YciH from Candidatus Thermoplasmatota: nanobody variants at the 24–39 and 67–70 face

The target is the stress response translation initiation inhibitor YciH from Candidatus Thermoplasmatota, an archaeal relative of the eukaryotic initiation factor eIF1; the sequence used may be a single domain of it.

Target sequence: MFIKIYVDVRRYGKKVTIIDGFDPKLVDLEEIAKMLKKKVAAGGTVKNGRIEIQGDHREKIAKILEDMGYTVEVL

The site combines a loop (P24, K25, L26, V27, D28), one face of the helix that follows it (E31, I32, M35, K39), and a second patch further along the chain (D67, M68, Y70). It offers greasy side chains, from V27, I32, M35 and M68, interspersed with charged ones.

The binder is a nanobody. Its residues are numbered sequentially along the chain, not by an antibody scheme. The structures and the rankings on this page all come from computation; nothing here has been measured.

Starting sequence: QVQLVESVGGLVQPGDSLRLSCAASGPDFDDYSIAWFRQVPGKEREFVSHIKNDGSTTYADSVEGRFTISRDSAKRTVYLQMNTLAPEDTAAYYCAARYNFMKLIGNPEAYRSWGQGTLVTVSS

Predicted complex (target, then binder):
Amino acid sequence: MFIKIYVDVRRYGKKVTIIDGFDPKLVDLEEIAKMLKKKVAAGGTVKNGRIEIQGDHREKIAKILEDMGYTVEVL
Amino acid sequence: QVQLVESVGGLVQPGDSLRLSCAASGPDFDDYSIAWFRQVPGKEREFVSHIKNDGSTTYADSVEGRFTISRDSAKRTVYLQMNTLAPEDTAAYYCAARYNFMKLIGNPEAYRSWGQGTLVTVSS
Repeated sequence: MFIKIYVDVRRYGKKVTIIDGFDPKLVDLEEIAKMLKKKVAAGGTVKNGRIEIQGDHREKIAKILEDMGYTVEVL
Repeated sequence: QVQLVESVGGLVQPGDSLRLSCAASGPDFDDYSIAWFRQVPGKEREFVSHIKNDGSTTYADSVEGRFTISRDSAKRTVYLQMNTLAPEDTAAYYCAARYNFMKLIGNPEAYRSWGQGTLVTVSS
């Protein structure tokens, strides 16, 4: 499973970390989002099949998911 | 990776109760859900019960009402209380762990870590 992590720049220059590539038939996206929000101490949501975490947490989230056995590409 | 150790099982009479425990070691116990499976020689592993990190439980039809799964995060331990045991409950019992966000709770291939198993025998 190949997970992509990138930053989207929103209004007023605010950064949002986007995590894309999970298969919703195999994993519960809301549970992954809940876990990541706790581990990076940030807000976030699931939108359009992607996880959004407020702020730029690309490196920390990549390490978390890699330690769980996922292949991650940080863009 | 989480490591799991089951308690010693036992030999009991029909109608008796037995409580199994599954002690977890390693980091991030709260990231995992835990299931019990059982296996009779020559048969496939059978799903018994599952508990999420929030305490939500699921039971196989064959044990619902008789078995209770519970979780103690402070002790990093999951318990299976088995009441009204019958000879058909005789099996090797295994605890298994997977990440809490994974689906397909009854599929043994989805579980990353397994205990070595403990034998429960209900005499006939």

In the starting model, CDR3 supplies most of the contacts. F101 sits among V27, E31, I32, M35, M68 and Y70 of the target, and its backbone H-bonds with the backbone of D28. Beside it, Y99 rests on M68, N100 H-bonds to E31, and M102 touches V27. K103 lies along L26, V27 and D28, with its side chain H-bonded to the backbone of P24 and its own backbone paired with that of L26. R112 H-bonds to the backbone of M68. Outside CDR3, D31 in CDR1 forms a salt bridge with target K39, and K52 in CDR2 forms one with target E31. This design is the first baseline.

The first variant carries one substitution, D31A in CDR1. It comes out behind in the prediction, and the baseline stays. D31 pairs with K39 of the target, while A31 reaches nothing there. The likely reason is the lost charge pairing, since alanine has no charge to offer the lysine.

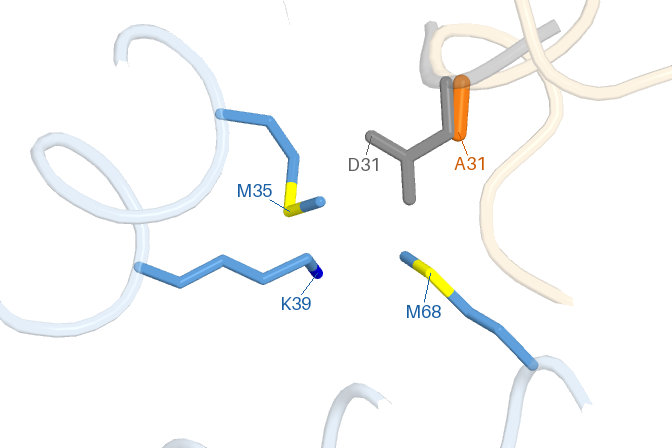
D31A in CDR1, with the old side chain in gray, the new one in orange and target residues M35, K39 and M68 in blue. In every panel, a dashed line is a polar contact in that particular model; some don't hold up in repeat predictions, and the text doesn't count them.

The next variant combines F101L and R112I, both in CDR3. It comes out far behind, and the baseline stays. F101 fills the middle of the interface and R112 H-bonds to the backbone of M68; with both replaced, the model no longer settles on a reliable placement. Leucine is smaller than phenylalanine and not aromatic, which may matter, but the pair cannot be separated here.

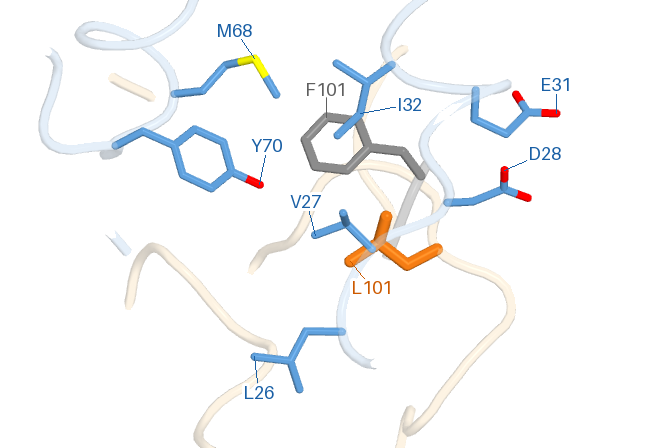
F101L in CDR3, with target residues L26, V27, D28, E31, I32, M68 and Y70.

D31P and Y99T come together in the following variant, which the prediction places far behind; the baseline is unchanged. D31 held K39 and Y99 lay against M68, and the modelled complex is now too uncertain to read contacts from. Proline cannot replace the negative charge and threonine is much smaller than tyrosine, so either change could contribute.

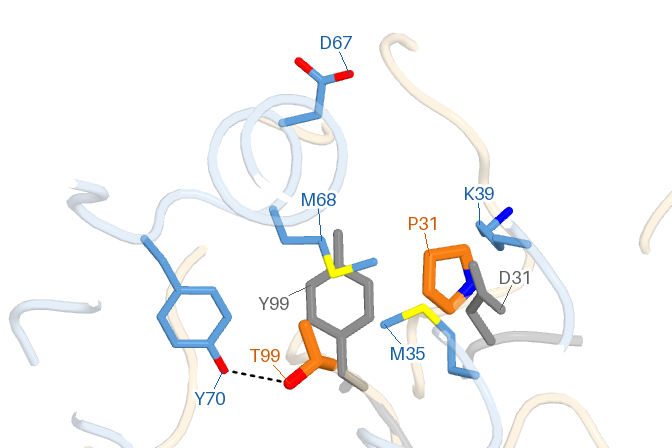
Y99T and D31P, with target residues M35, K39, D67, M68 and Y70.

T57A in CDR2 and R112I in CDR3 are paired next. This variant comes out ahead in the prediction and becomes the new baseline, so both substitutions are carried forward. T57 has no lasting contact with the target, and neither does A57. R112 gives up its H-bond to the backbone of M68, and I112 gains nothing in return. The contacts therefore don't explain the gain, nor show which substitution brings it.

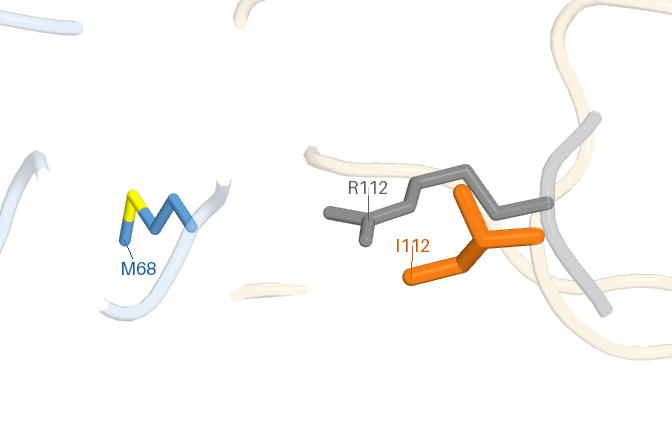
R112I in CDR3, with target residue M68.

N107E, also in CDR3, is tested alone. It comes out level with the baseline, which stays. Neither N107 nor E107 touches the target, so a new negative charge here has no close partner to attract or repel, in keeping with the flat result.

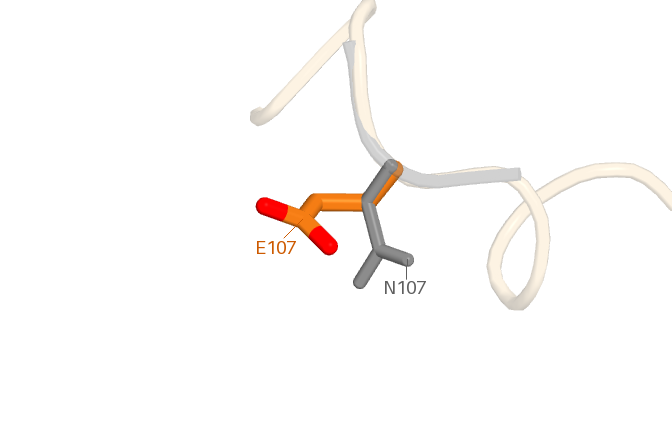
N107E in CDR3, where no target residue is close enough to be drawn.

The next variant joins D31M in CDR1 to F101L in CDR3. It falls far behind in the prediction, and the baseline holds. The substitutions replace the partner of K39 and the aromatic side chain at the centre of the interface, and no dependable binding arrangement emerges. Methionine has no charge for K39 and leucine has no ring, but the two effects remain entangled.

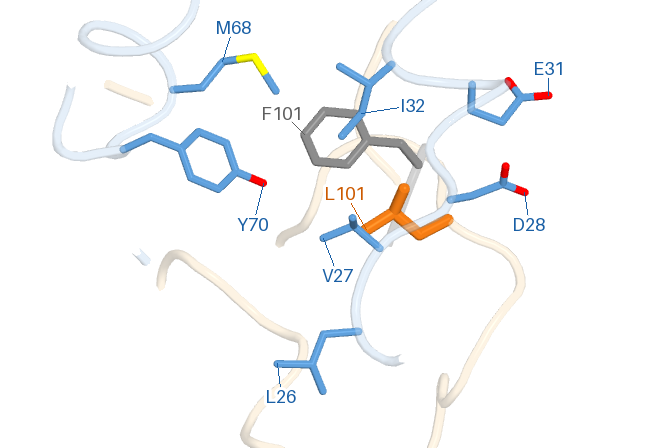
F101L in CDR3, with target residues L26, V27, D28, E31, I32, M68 and Y70.

Y99L and F101V change two aromatic residues of CDR3 at once. The variant comes out far behind, so the baseline stays. Y99 rested on M68, and F101 spanned the greasy residues from V27 to Y70; the new model gives no trustworthy contacts for either position. Both replacements are hydrophobic, so greasiness alone seems not to be enough. The loss of size and aromatic character is a plausible cause.

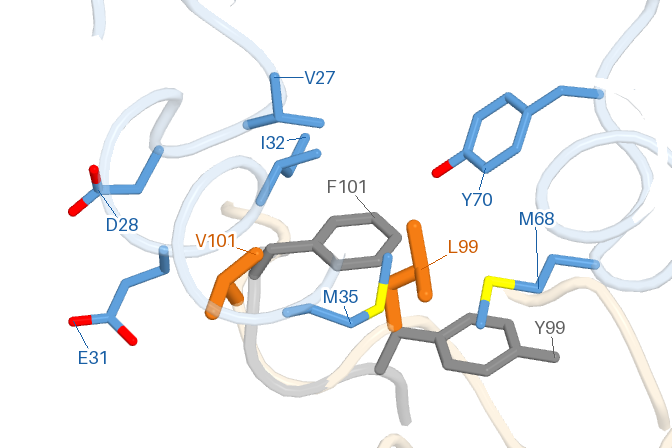
F101V and Y99L in CDR3, with target residues V27, D28, E31, I32, M35, M68 and Y70.

F101Y and L104F keep an aromatic ring at 101 and add one at 104. The prediction still puts this variant far behind, and the baseline is kept. Y101 retains most of F101's neighbours and the backbone H-bond with D28, and adds an H-bond to Y70, but loses its contact with M68. F104 only grazes K25 and L26, much as L104 grazed L26. Placing a polar hydroxyl among mostly greasy side chains may be costly, though the contacts hardly account for so large a drop.

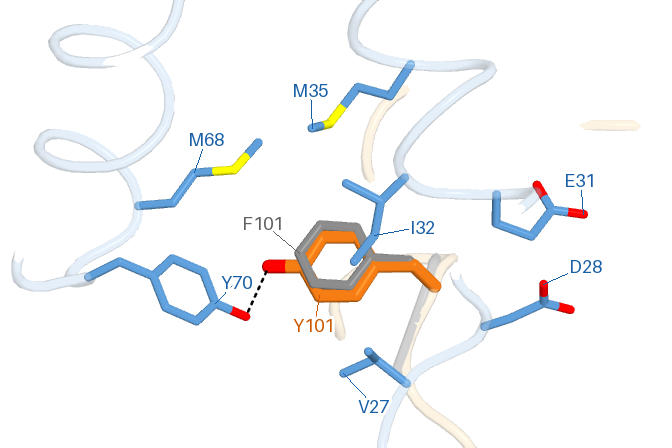
F101Y in CDR3, with target residues V27, D28, E31, I32, M35, M68 and Y70.

R98I sits at the start of CDR3. It comes out ahead in the prediction and is the new baseline, now with T57A, R112I and R98I. Neither R98 nor I98 touches the target. The one recorded change is nearby, where L104 now rests more firmly on L26. That may help, but it is thin evidence for the whole gain.

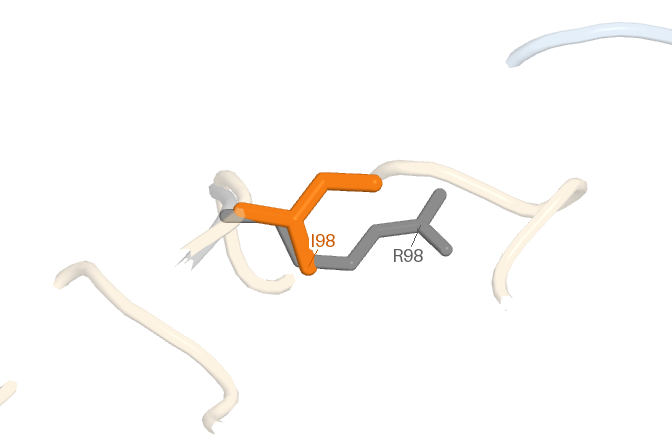
R98I in CDR3, where no target residue is close enough to be drawn.

D28N in CDR1 and N100D in CDR3 come next, and together they finish behind the baseline, which stays. Residue 28 brushes K39 before and after. At 100, the H-bond to E31 gives way to an aspartate close to that same glutamate, and K52 loses its salt bridge with E31. Repulsion between two negative charges is a reasonable explanation.

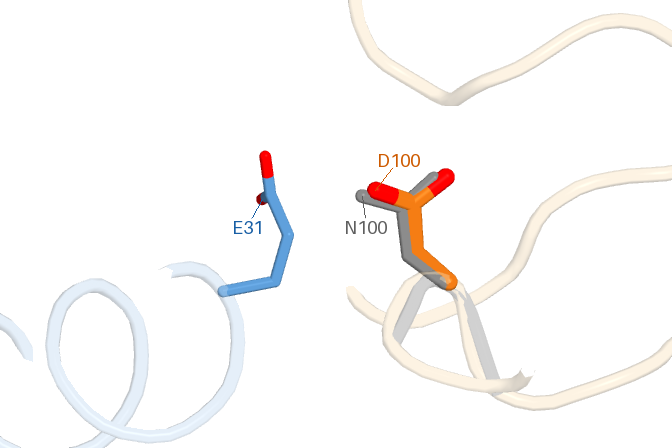
N100D in CDR3, with target residue E31.

D31Q and N100R form the next variant, which comes out far behind; the baseline stands. Q31 merely skims M35, K39 and M68 in place of the salt bridge with K39. R100 does form a salt bridge with E31, but it also sits near the like-charged K34, and K52 loses its own bridge to E31. The new charge may simply displace an existing one, while glutamine has no charge for K39.

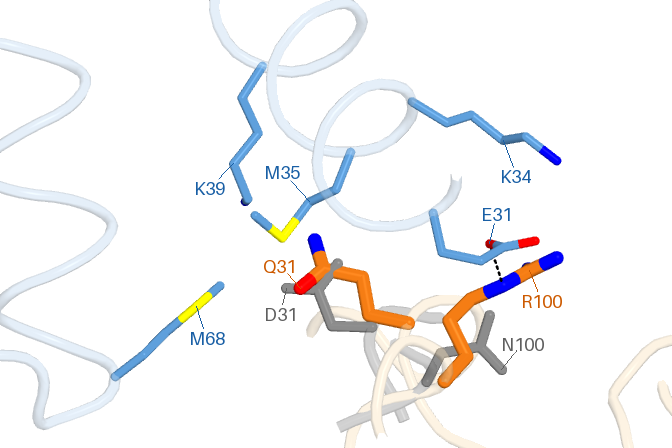
D31Q and N100R, with target residues E31, K34, M35, K39 and M68.

F101K is a single substitution at the centre of CDR3. It drops far behind in the prediction, with no change to the baseline. The phenylalanine's broad contacts give way to a model without a convincing pose. Since nothing else changes, the loss belongs to this position, and a charged, non-aromatic side chain probably suits these mostly greasy neighbours badly.

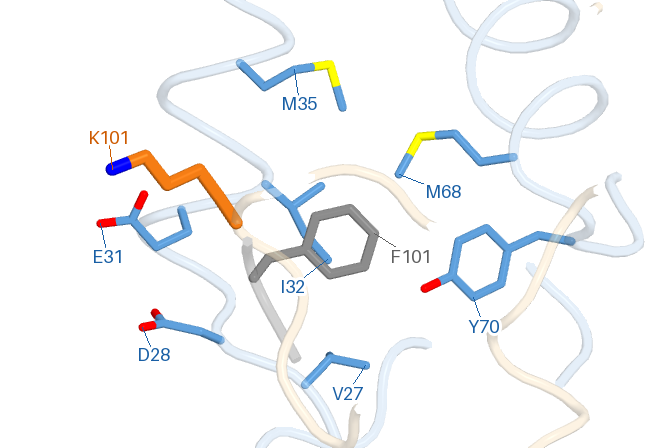
F101K in CDR3, with target residues V27, D28, E31, I32, M35, M68 and Y70.

D28S in CDR1 is combined with Y99I in CDR3. The variant lands far behind, and the baseline remains. S28 loses the light touch on K39, I99 no longer reaches M68, and L104 comes away from L26. Isoleucine is greasy but smaller than tyrosine and has no ring, which may be why M68 is left uncovered; the share due to D28S is unknown.

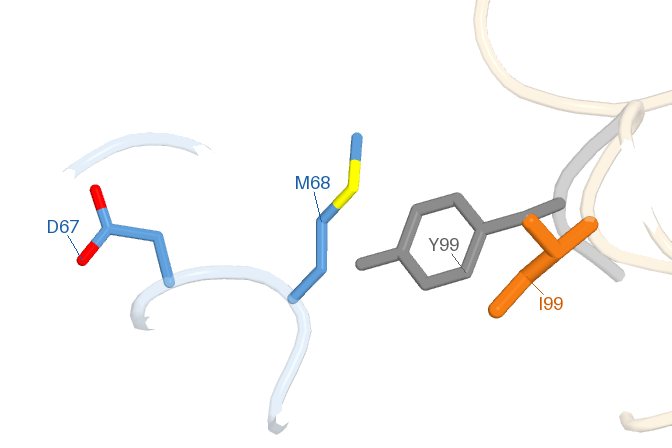
Y99I in CDR3, with target residues D67 and M68.

K52V in CDR2 and Y99R in CDR3 are made together and come out far behind, leaving the baseline in place. V52 cannot pair with E31, and the H-bond from N100 to E31 disappears as well. R99 still lies against M68, so contact with that residue is not sufficient by itself. The lost positive charge opposite E31 is a likely factor, but Y99R may contribute too.

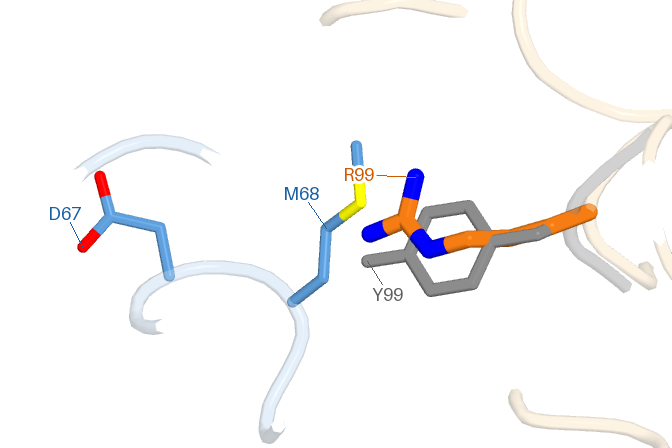
Y99R in CDR3, with target residues D67 and M68.

N100S and L104F, both in CDR3, give a variant that comes out behind; the baseline is retained. S100 loses the H-bond to E31, while F104 keeps L104's place against L26. Serine's shorter side chain may not reach the glutamate, which makes position 100 the likelier source of the loss, though not a proven one.

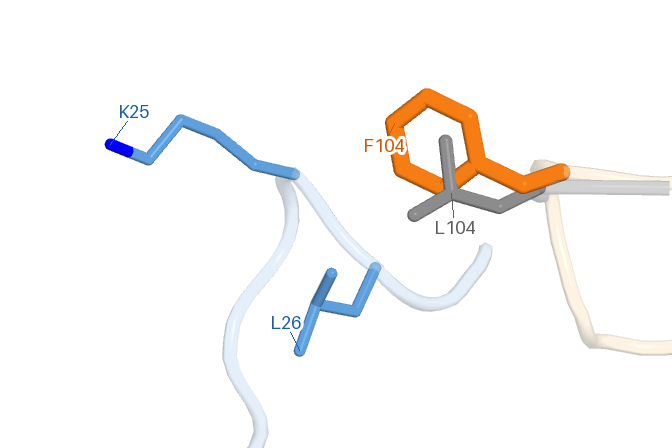
L104F in CDR3, with target residues K25 and L26.

D28N is now tested alone, and comes out level with the baseline, which stays. Both D28 and N28 touch K39 only lightly, so little seems to depend on the charge here. This also suggests that N100D was responsible for most of the loss when the two were combined.

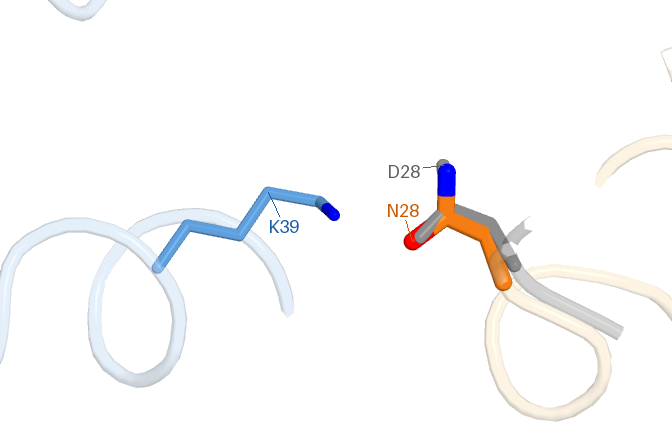
D28N in CDR1, with target residue K39.

Y99L and K103E share the next variant, which comes out far behind, and the baseline is unchanged. L99 still covers M68, and D31 gains contact with M68. E103 keeps its backbone pairing with L26 but loses the H-bond to the backbone of P24 and sits near D28, and L104 leaves L26. Negative charge beside negative charge is a plausible problem, with Y99L a possible contributor.

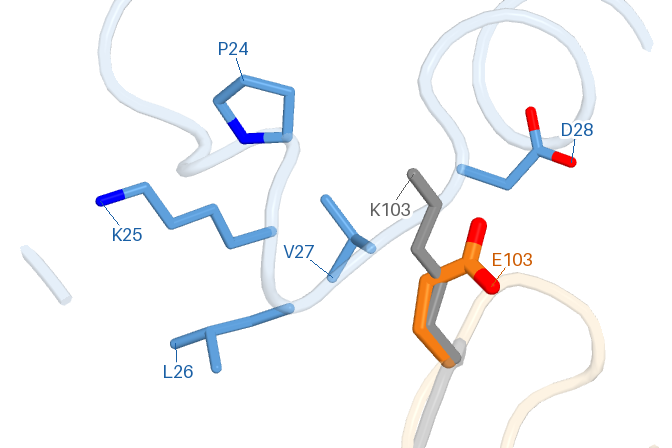
K103E in CDR3, with target residues P24, K25, L26, V27 and D28.

K103F is made alone and comes out behind in the prediction, so the baseline stays. F103 covers K25, L26, V27 and D28 and keeps the backbone pairing with L26, but it has no side-chain H-bond to the backbone of P24, and L104 loses its hold on L26. More greasy contact does not appear to make up for the missing polar, positively charged group.

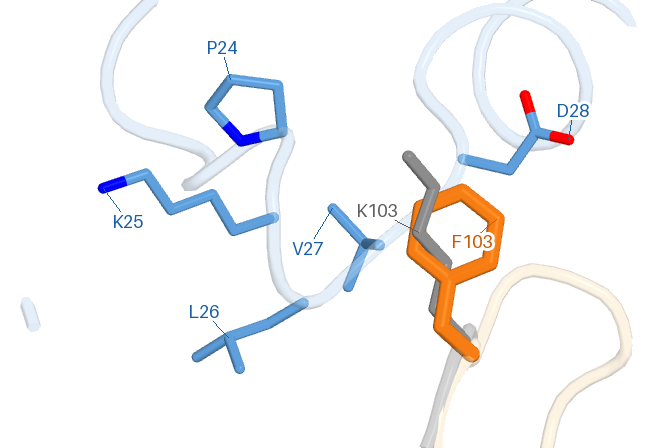
K103F in CDR3, with target residues P24, K25, L26, V27 and D28.

N100K, again a single substitution, comes out behind, and the baseline is kept. K100 only skims E31 where N100 formed an H-bond, and K52 loses its salt bridge with the same residue. A second positive charge near E31 may disturb the one already there.

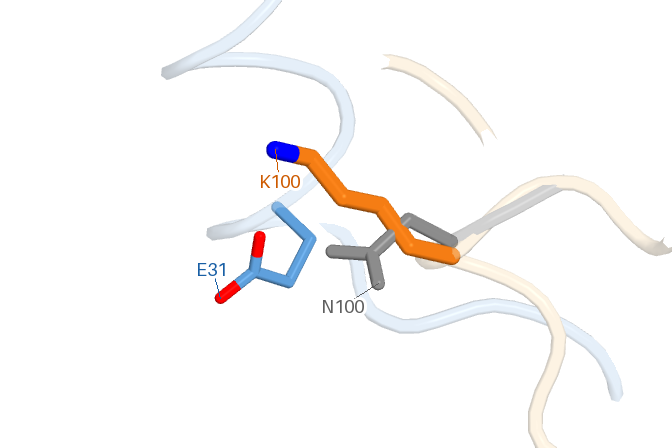
N100K in CDR3, with target residue E31.

The overall best is therefore the baseline carrying T57A, R98I and R112I, which comes out far ahead of the starting design in the prediction.

Best sequence: QVQLVESVGGLVQPGDSLRLSCAASGPDFDDYSIAWFRQVPGKEREFVSHIKNDGSATYADSVEGRFTISRDSAKRTVYLQMNTLAPEDTAAYYCAAIYNFMKLIGNPEAYISWGQGTLVTVSS

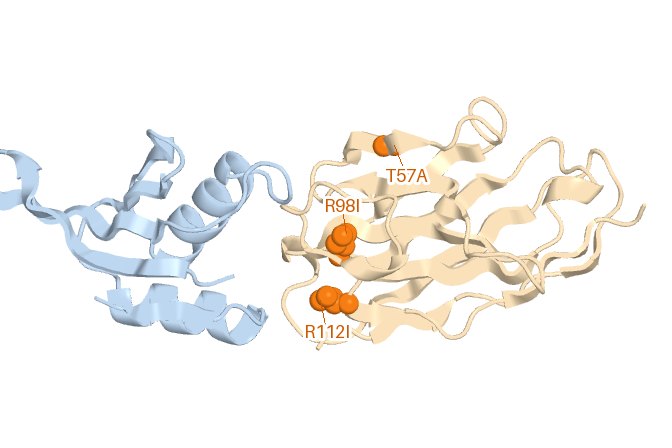
The whole final complex, with the target in pale blue, the binder in pale orange and the side chains that differ from the start as orange spheres.

What this target wants from a binder, as far as the predictions go, is first of all a phenylalanine at 101, set among V27, I32, M35, M68 and Y70. Lysine fails there alone, and leucine, valine and tyrosine all fail in combination with other changes. Around it, the predictions favor charges that match: a negative side chain at 31 for K39, and a positive one at 52 for E31, although position 52 was changed only alongside Y99.

Position 100 favors a neutral side chain able to H-bond with E31. Aspartate, lysine, arginine and serine all accompany losses, with lysine the only one tested alone. Position 103 favors lysine, which combines contact along the loop with an H-bond to the backbone of P24; phenylalanine falls short alone, and glutamate does so beside Y99L. Tyrosine at 99 looks worth keeping over M68, but every replacement there came with a second change, so that lesson is tentative. Leucine at 104 suits L26, and phenylalanine there has no clear verdict.

The predicted gains came from positions that make no lasting contact in the final model: isoleucine at 98, and alanine at 57 together with isoleucine at 112. Positions 28 and 107 tolerate the single changes D28N and N107E. The predictions advise against placing negative charge near E31 or D28, crowding extra positive charge around E31, or trading the central aromatic ring for something smaller or charged.